Interviewer: The target is a lipid/polyisoprenoid-binding YceI-like domain-containing protein from Pedobacter.

Target sequence: MKYLALIFSIISLPLWLQAQNFKTDKLSVHFYAAAPVADIDALTNSANATLDIKRKEIKVSIAISSFSFKKALMQQHFNEKYIESDKYPMASFKGNFKDDLSNKPDGTYLIYVEGKFNLHGVDVQQVIPCKITLQKNIISVNSTFILNTKDFKIEPPKILGKPIGEKIEVTVNGSLNKVSN

Starting minibinder: NALRERLVRRIRKLQRQLMEIMFRRQRRRRRRRRRRDGNDDDDDDFADALDDADPDDNDDDDDAEDKRDERKIRKLMDKIQKLQKKLRKLSK

Folding the sequences together gives this model.
């Protein structure tokens, strides 16, 4: 009986690990920066995201090579001159929110995530807004925020003595599915 | 710690304003595309219909609102970035 109770206790430890992880490998991320000559307009639909309700944690990872541009020259310019994708092939974000989503009914909520972006090999702390829509086994996310290329030591080309693409509008959309654990 | 919390609250307020303006800009761009393209089996029609509660929306007003919103977006971006930098200094 004593050894059976110990084994049963060991087996029960993973139960809190089964709670409420949500994942996608199809997160949409859009980078837009207005520029006098040509806008930077990059889209991926294959970013990875996880949301852990108990740990109140969001993680996102993006392969830079997954970004699509309408024009090949703009894609080459982005990869070689802005992000240096051969050296820094991944972008990531890891952050926490304070909201307890396990106790909220289905619906839409605005939360704020404090976390670190890694882009161009540089970590930058930011507070990011996120609209969360709870619907059974799906969590949908929508976020719009800005990044400054100088914070990431990105030196965009200059026209008439001013940097191009200094401020990047980022739009994130996707649905995360509950992980069956 | 009180200063950190005040900065976070102000950042949150400005970010909410930015999201509202960007969402409004997106709705106008969807309506303009739909009117121009003749609604060619776009699954977003239901969302646009819910967003089109204002009968005064037309292309001329949309152009003026786009310019006004772009100015507001730039100002909000600048304010948010300054506050984010201040917050990062407190976290060092």
């Amino acid at each position: 009986m004593k050894y059976l109770a110990l084994i049963f206790s060991i087996i029960s430890l993973p139960l809190w690990l089964q709670a409420q992880n949500f994942k996608t490998d199809k997160l949409s991320v859009h980078f837009y920066a207005a520029a006098p000559v040509a806008d930077i307009d990059a889209l991926t639909n294959s970013a990875n995201a996880t949301l852990d309700i108990k740990r109140k944690e969001i993680k996102v990872s993006i392969a830079i090579s997954s970004f699509s541009f309408k024009k090949a020259l703009m894609q080459q310019h982005f990869n070689e001159k802005y992000i240096e994708s051969d050296k820094y092939p991944m972008a990531s974000f890891k952050g926490n929110f304070k909201d307890d989503l396990s106790n909220k009914p289905d619906g839409t909520y605005l939360i704020y995530v404090e976390g670190k972006f890694n882009l161009h090999g540089v970590d930058v702390q930011q507070v990011i807004p996120c609209k969360i829509t709870l619907q059974k086994n799906i969590i949908s996310v929508n976020s719009t925020f800005i990044l400054n290329t100088k914070d990431f030591k990105i030196e965009p080309p200059k026209i008439l003595g001013k940097p191009i693409g200094e401020k990047i509008e980022v739009t994130v959309n996707g649905s995360l599915n509950k992980v069956s654990n | 710690n009180a200063l950190r919390e005040r900065l976070v609250r102000r950042i949150r307020k400005l970010q909410r304003q930015l999201m509202e303006i960007m969402f409004r800009r997106q709705r106008r761009r969807r309506r303009r595309r739909r009117r121009r393209d003749g609604n060619d089996d776009d699954d977003d029609d239901f969302a646009d219909a819910l967003d089109d509660a204002d009968p005064d929306d037309n292309d001329d007003d949309d152009d003026a609102e786009d310019k006004r919103d772009e100015r507001k977006i730039r100002k909000l971006m600048d304010k948010i970035q300054k506050l984010q930098k201040k917050l990062r200094k407190l976290s060092k």

Designer: All structures and binding outcomes here are computed predictions, not measurements.

Interviewer: The first variant is R29Y, in the binder's first helix. What happens?

Designer: Arg29 has no stable contact with the target, yet the edit is expected to reduce affinity. The variant cannot be placed reliably on the target, so contacts offer no explanation. The starting design remains the reference.

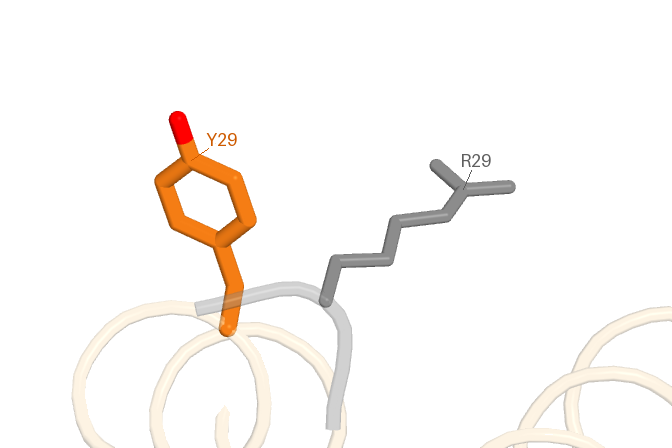
R29Y, with no target residue near enough to draw; close-ups show old side chains in gray, new ones in orange and target residues in blue. Each close-up shows one of several predicted models, with close polar atoms joined by dashes; the discussion ignores those that don't recur across predictions.

Interviewer: What about N1S with Q15A?

Designer: Ser replaces a terminal Asn that makes no lasting contact. Gln15, in the first helix, hydrogen-bonds to the backbone of the target's Val127 and lies against its Pro129. The pair is a far better predicted binder and becomes the reference.

Ala15 keeps the Pro129 contact without the hydrogen bond, while Ser1 stays free. Binder Arg12 gains a salt bridge to target Glu114, and binder Arg16 and Met19 reach target Tyr112 and Thr144, respectively, though a few other contacts go. A small side chain may let the helix settle more snugly, but the two edits share the credit.

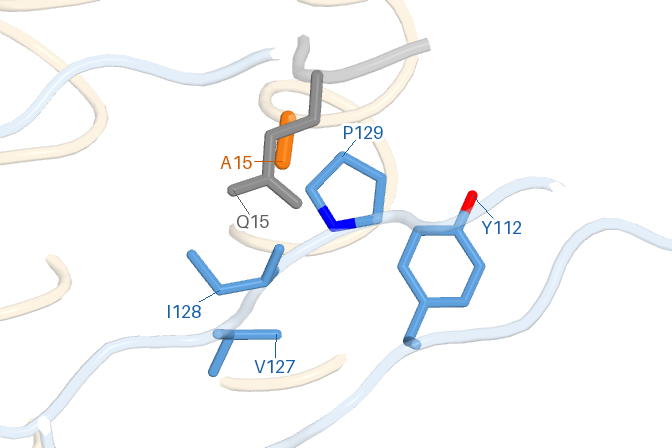
Q15A beside target Tyr112, Val127, Ile128 and Pro129.

Interviewer: And R4Q with D44E?

Designer: Arg4, in the first helix, pairs with target Glu114 in the starting design but has no firm partner in the reference. Neither does the loop residue Asp44. This variant ranks higher, and both edits carry forward. The new residues make no consistent contacts, and the second helix loosens its hold on target Gln125 and Gln126, so the contacts leave the gain unexplained.

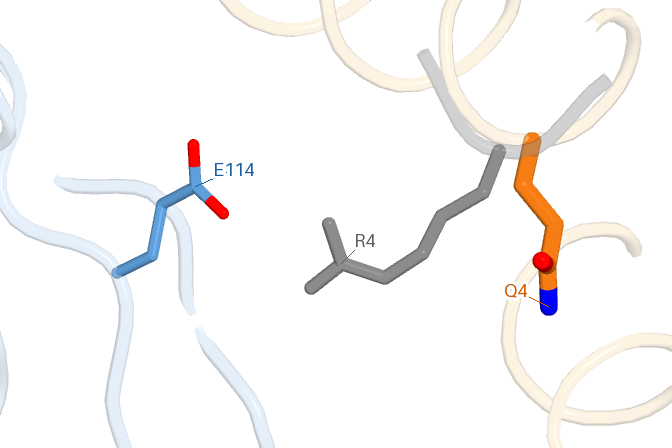
R4Q near target Glu114.

Interviewer: How does Q26F with E44R fare?

Designer: Gln26, in the first helix, hydrogen-bonds to target Thr171, while Glu44 has no regular partner. Together the edits are predicted to weaken binding greatly, and no trustworthy pose emerges. Phenylalanine cannot make that hydrogen bond, which could matter, but the loop's charge reversal may contribute too.

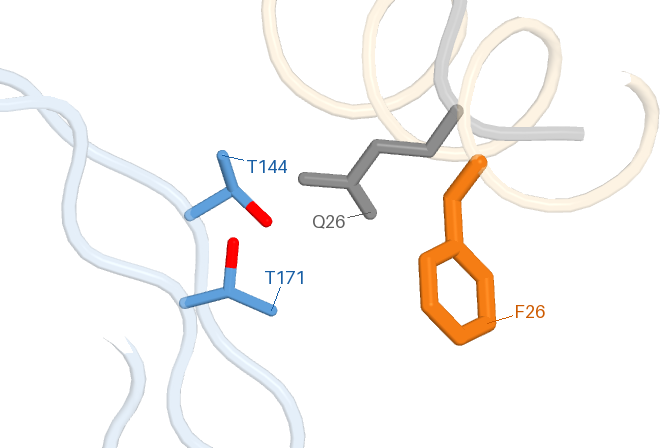
Q26F with target Thr144 and Thr171.

Interviewer: What does R12S do?

Designer: Arg12, in the first helix, rests on target Tyr112 and forms the salt bridge with Glu114, although it also sits near the target's positive Lys98. The variant comes out far behind in the prediction.

Ser12 still touches Tyr112, but the bridge is gone, and binder Arg16, Leu18 and Met22 lose some packing. New salt bridges elsewhere do not compensate. Arginine probably suits this spot because it can lie along an aromatic ring while bringing its charge to an acid.

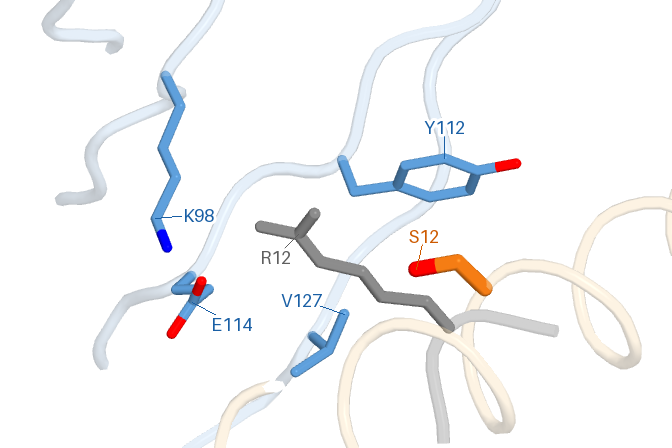
R12S among target Lys98, Tyr112, Glu114 and Val127.

Interviewer: What about F46S with A49E?

Designer: Phe46 and Ala49 lie in the binder's loop, with no sustained target contact. Predicted binding is about the same, so the reference stays. Ser46 and Glu49 do not engage the target either, which may be why a more polar loop matters little.

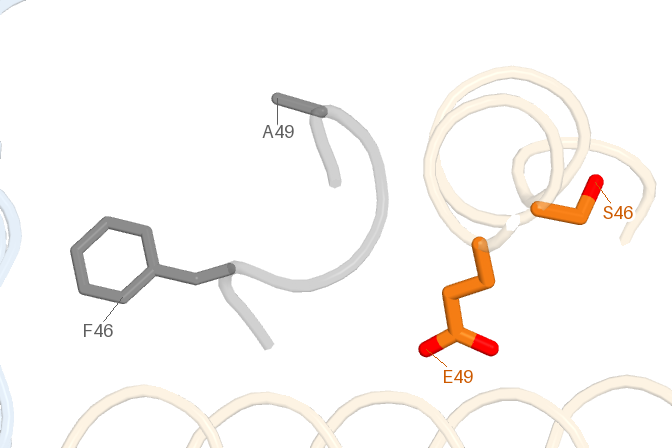
F46S and A49E, with the old binder laid onto the new pose and no target residue near enough to draw.

Interviewer: Suppose position 15 grows, with A15L?

Designer: Ala15 sits against target Pro129. With leucine, the design is a poorer predicted binder. Leu15 touches more of the target, adding Tyr112 and Val127, but binder Arg16 loses target Tyr112 and binder Met22 loses target Phe145. The extra bulk may shift the helix. That would fit the earlier result with glutamine, though that comparison includes a second edit.

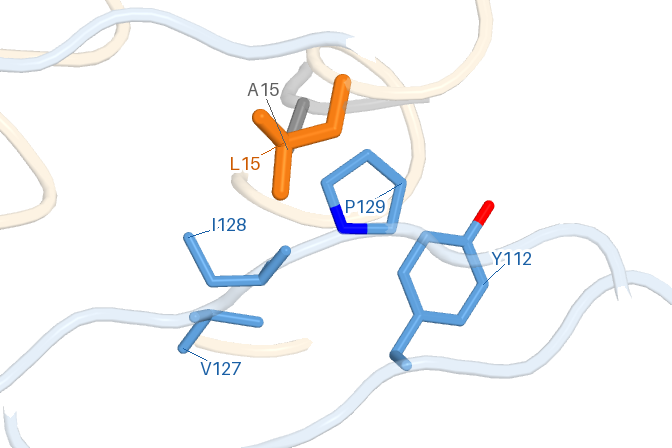
A15L with target Tyr112, Val127, Ile128 and Pro129.

Interviewer: And F23Y together with R88V?

Designer: Phe23, in the first helix, covers the target strand at Asn142, Ser143 and Thr144. Arg88, in the second, makes a salt bridge with target Asp151. The variant ranks much lower and has no dependable pose. Valine cannot keep the bridge, and tyrosine's hydroxyl may fit poorly against the strand. Either or both could be responsible.

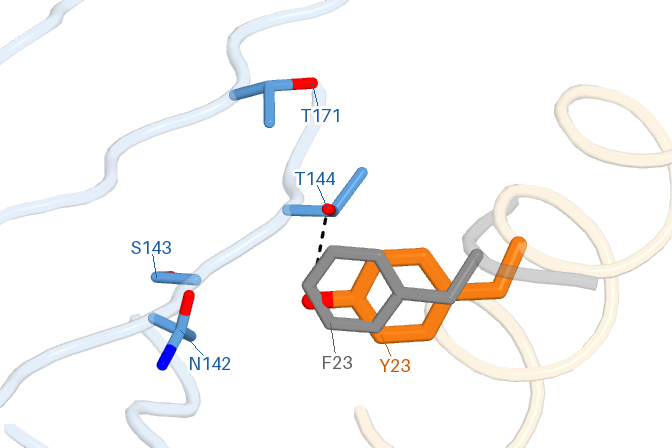
F23Y with target Asn142, Ser143, Thr144 and Thr171.

Interviewer: What comes of M77F?

Designer: Met77, in the second helix, nestles against target Ile146, Asn148, Glu166 and Lys167. The edit is expected to enhance affinity, and this variant becomes the reference.

Phe77 touches the same residues. Its broad, rigid ring may cover Ile146 and the nonpolar stretches of the other side chains better than flexible methionine does. Binder Arg88 also regains a hydrogen bond to the backbone of target Gln125, while binder Glu70 loses a salt bridge to target Lys167.

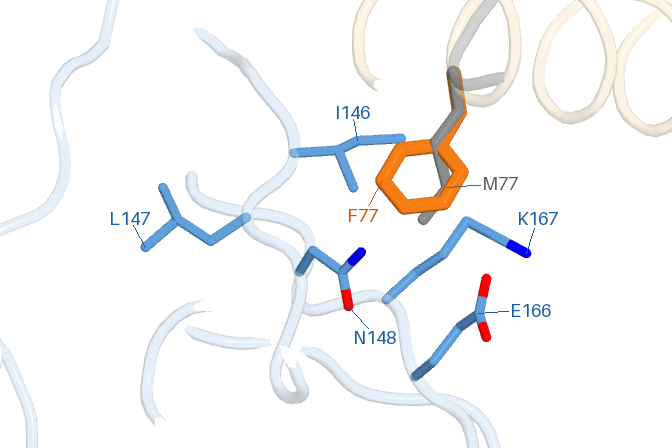
M77F among target Ile146, Leu147, Asn148, Glu166 and Lys167.

Interviewer: How about M19I with F23E?

Designer: Met19, in the first helix, spans target Pro129, Lys131, Ser143 and Thr144, and Phe23 lies a turn away on Asn142 through Thr144. The pair is predicted to weaken binding sharply, leaving the pose uncertain. Both edits alter one packing patch, one adding a branch and the other swapping a ring for a charge. This variant alone cannot separate their effects.

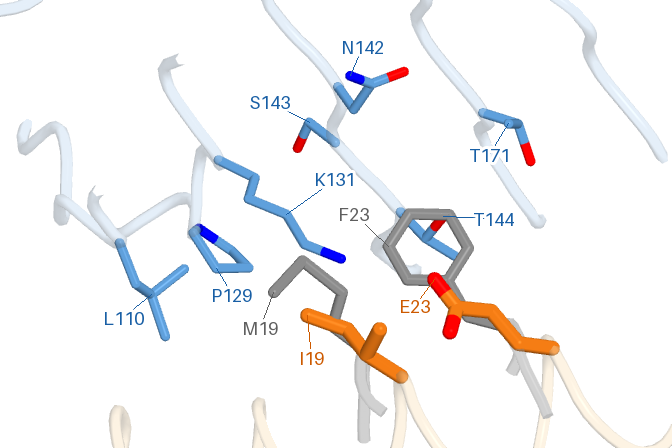
M19I and F23E with target Leu110, Pro129, Lys131, Asn142, Ser143, Thr144 and Thr171.

Interviewer: And L18N with L50E?

Designer: Leu18, in the first helix, leans on target Ile146, while Leu50 is a loop residue without a steady partner. The prediction is essentially level, and the reference holds. Asn18 only grazes Ile146, and Glu50 stays unengaged. The Leu18 contact seems dispensable, perhaps because binder Met22 and Phe77 also cover Ile146.

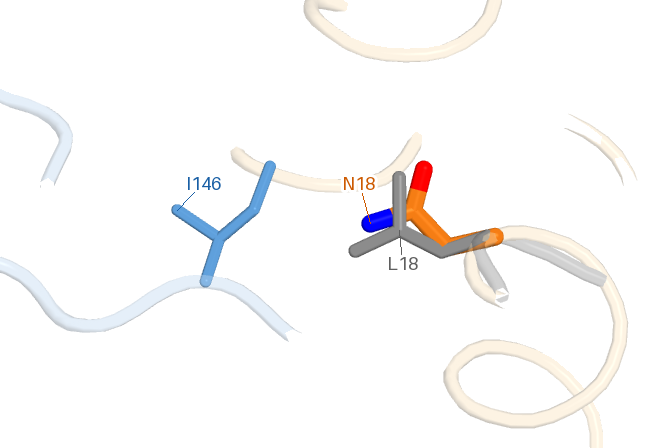
L18N beside target Ile146.

Interviewer: What does M19I do by itself?

Designer: It replaces the methionine lying across target Pro129, Lys131, Ser143 and Thr144, with binder Phe23 retained. The result is a much poorer predicted binder, again without a reliable pose. So this edit suffices for a large loss, and the effect of F23E remains unknown. Isoleucine is hydrophobic too, but it is shorter and branches near the backbone, so it probably cannot follow the surface as methionine does.

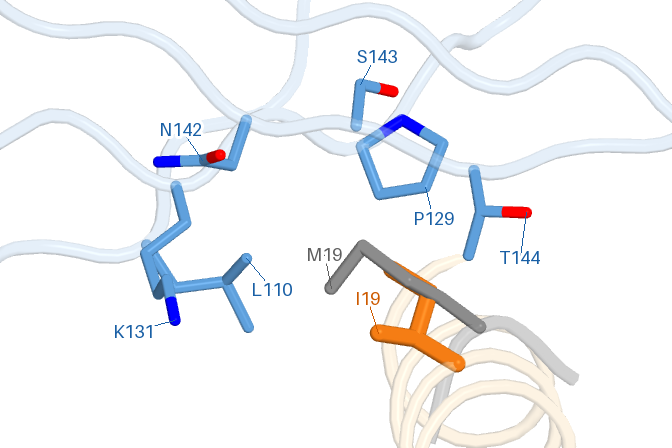
M19I with target Leu110, Pro129, Lys131, Asn142, Ser143 and Thr144.

Interviewer: What about R33K?

Designer: Arg33, far along the first helix, has no persistent target contact. The variant ranks about level with the reference and is not kept. Lys33 preserves the charge and likewise finds no partner.

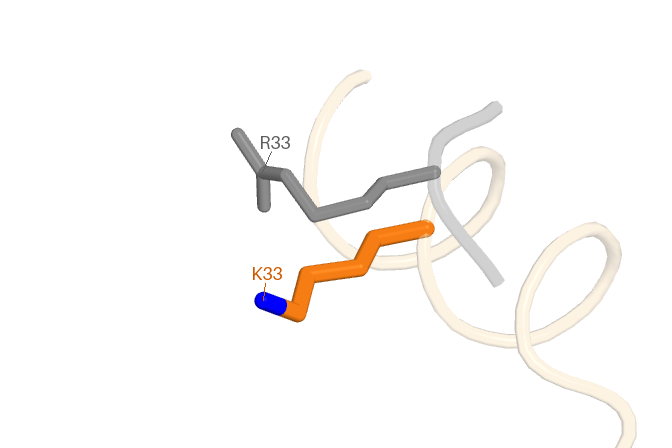
R33K, with no target residue near enough to draw.

Interviewer: And R30K?

Designer: Arg30, in the same helix, also lacks a stable contact. Expected affinity hardly changes, so the reference stands. Lys30 makes none either, suggesting that either basic side chain serves here.

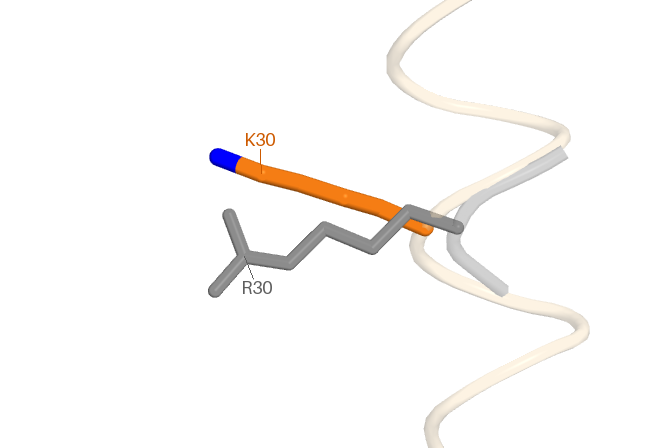
R30K, with no target residue within drawing range.

Interviewer: What if R30K comes with D43N?

Designer: Neither Arg30 nor the loop's Asp43 holds on to the target. This pair comes out roughly even in the prediction and is not adopted. Lys30 and Asn43 remain unengaged, so that loop charge appears to matter little.

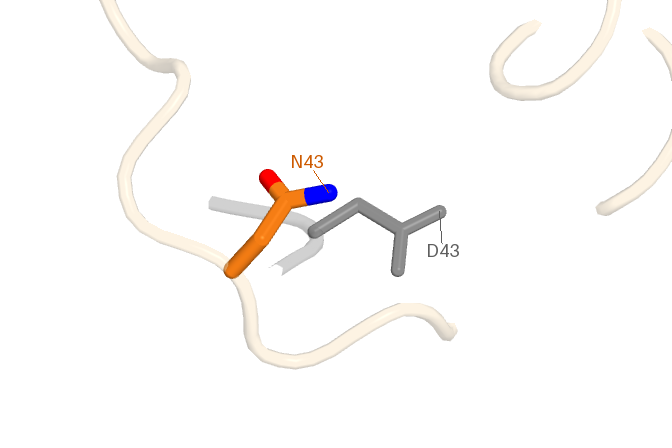
D43N, with no target residue close enough to show.

Interviewer: Which design is best overall?

Designer: The one carrying N1S, R4Q, Q15A, D44E and M77F. It is a far better predicted binder than the start, and its interface is modelled with confidence.

Final sequence: SALQERLVRRIRKLARQLMEIMFRRQRRRRRRRRRRDGNDDDDEDFADALDDADPDDNDDDDDAEDKRDERKIRKLFDKIQKLQKKLRKLSK

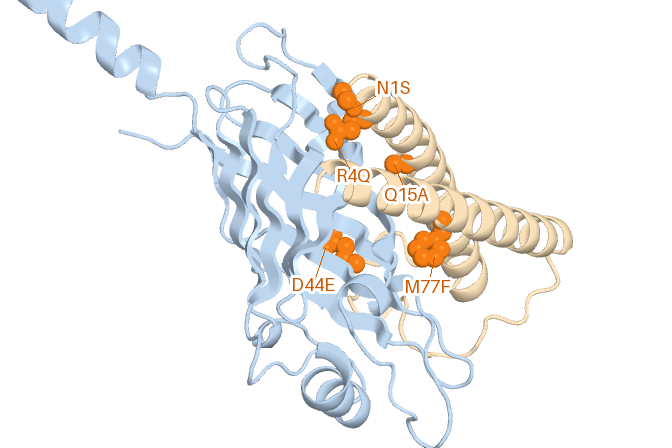
The whole final complex, with the target pale blue, the binder pale orange and side chains that differ from the start as orange spheres.

Interviewer: So what does this target want from a binder?

Designer: The predictions favor two helices lying across its strands. On the binder's first helix, they favor arginine at 12 for target Tyr112 and Glu114, small alanine at 15 against Pro129, and long, unbranched methionine at 19 reaching from Pro129 to Thr144. On the second, they favor phenylalanine at 77 over the target patch around Ile146.

Binder Phe23 on the strand, Gln26 at target Thr171 and Arg88 at target Asp151 look worth keeping, though the evidence comes only from paired edits. Binder Met22 adds packing and Arg25 pairs with target Glu169, but neither is varied.

The predictions disfavor serine at binder position 12, leucine at 15, isoleucine at 19 and, for unclear reasons, tyrosine at 29. They tolerate lysine at 30 or 33 and several polar changes in the loop. Fit seems to count for more than simply touching more of the target.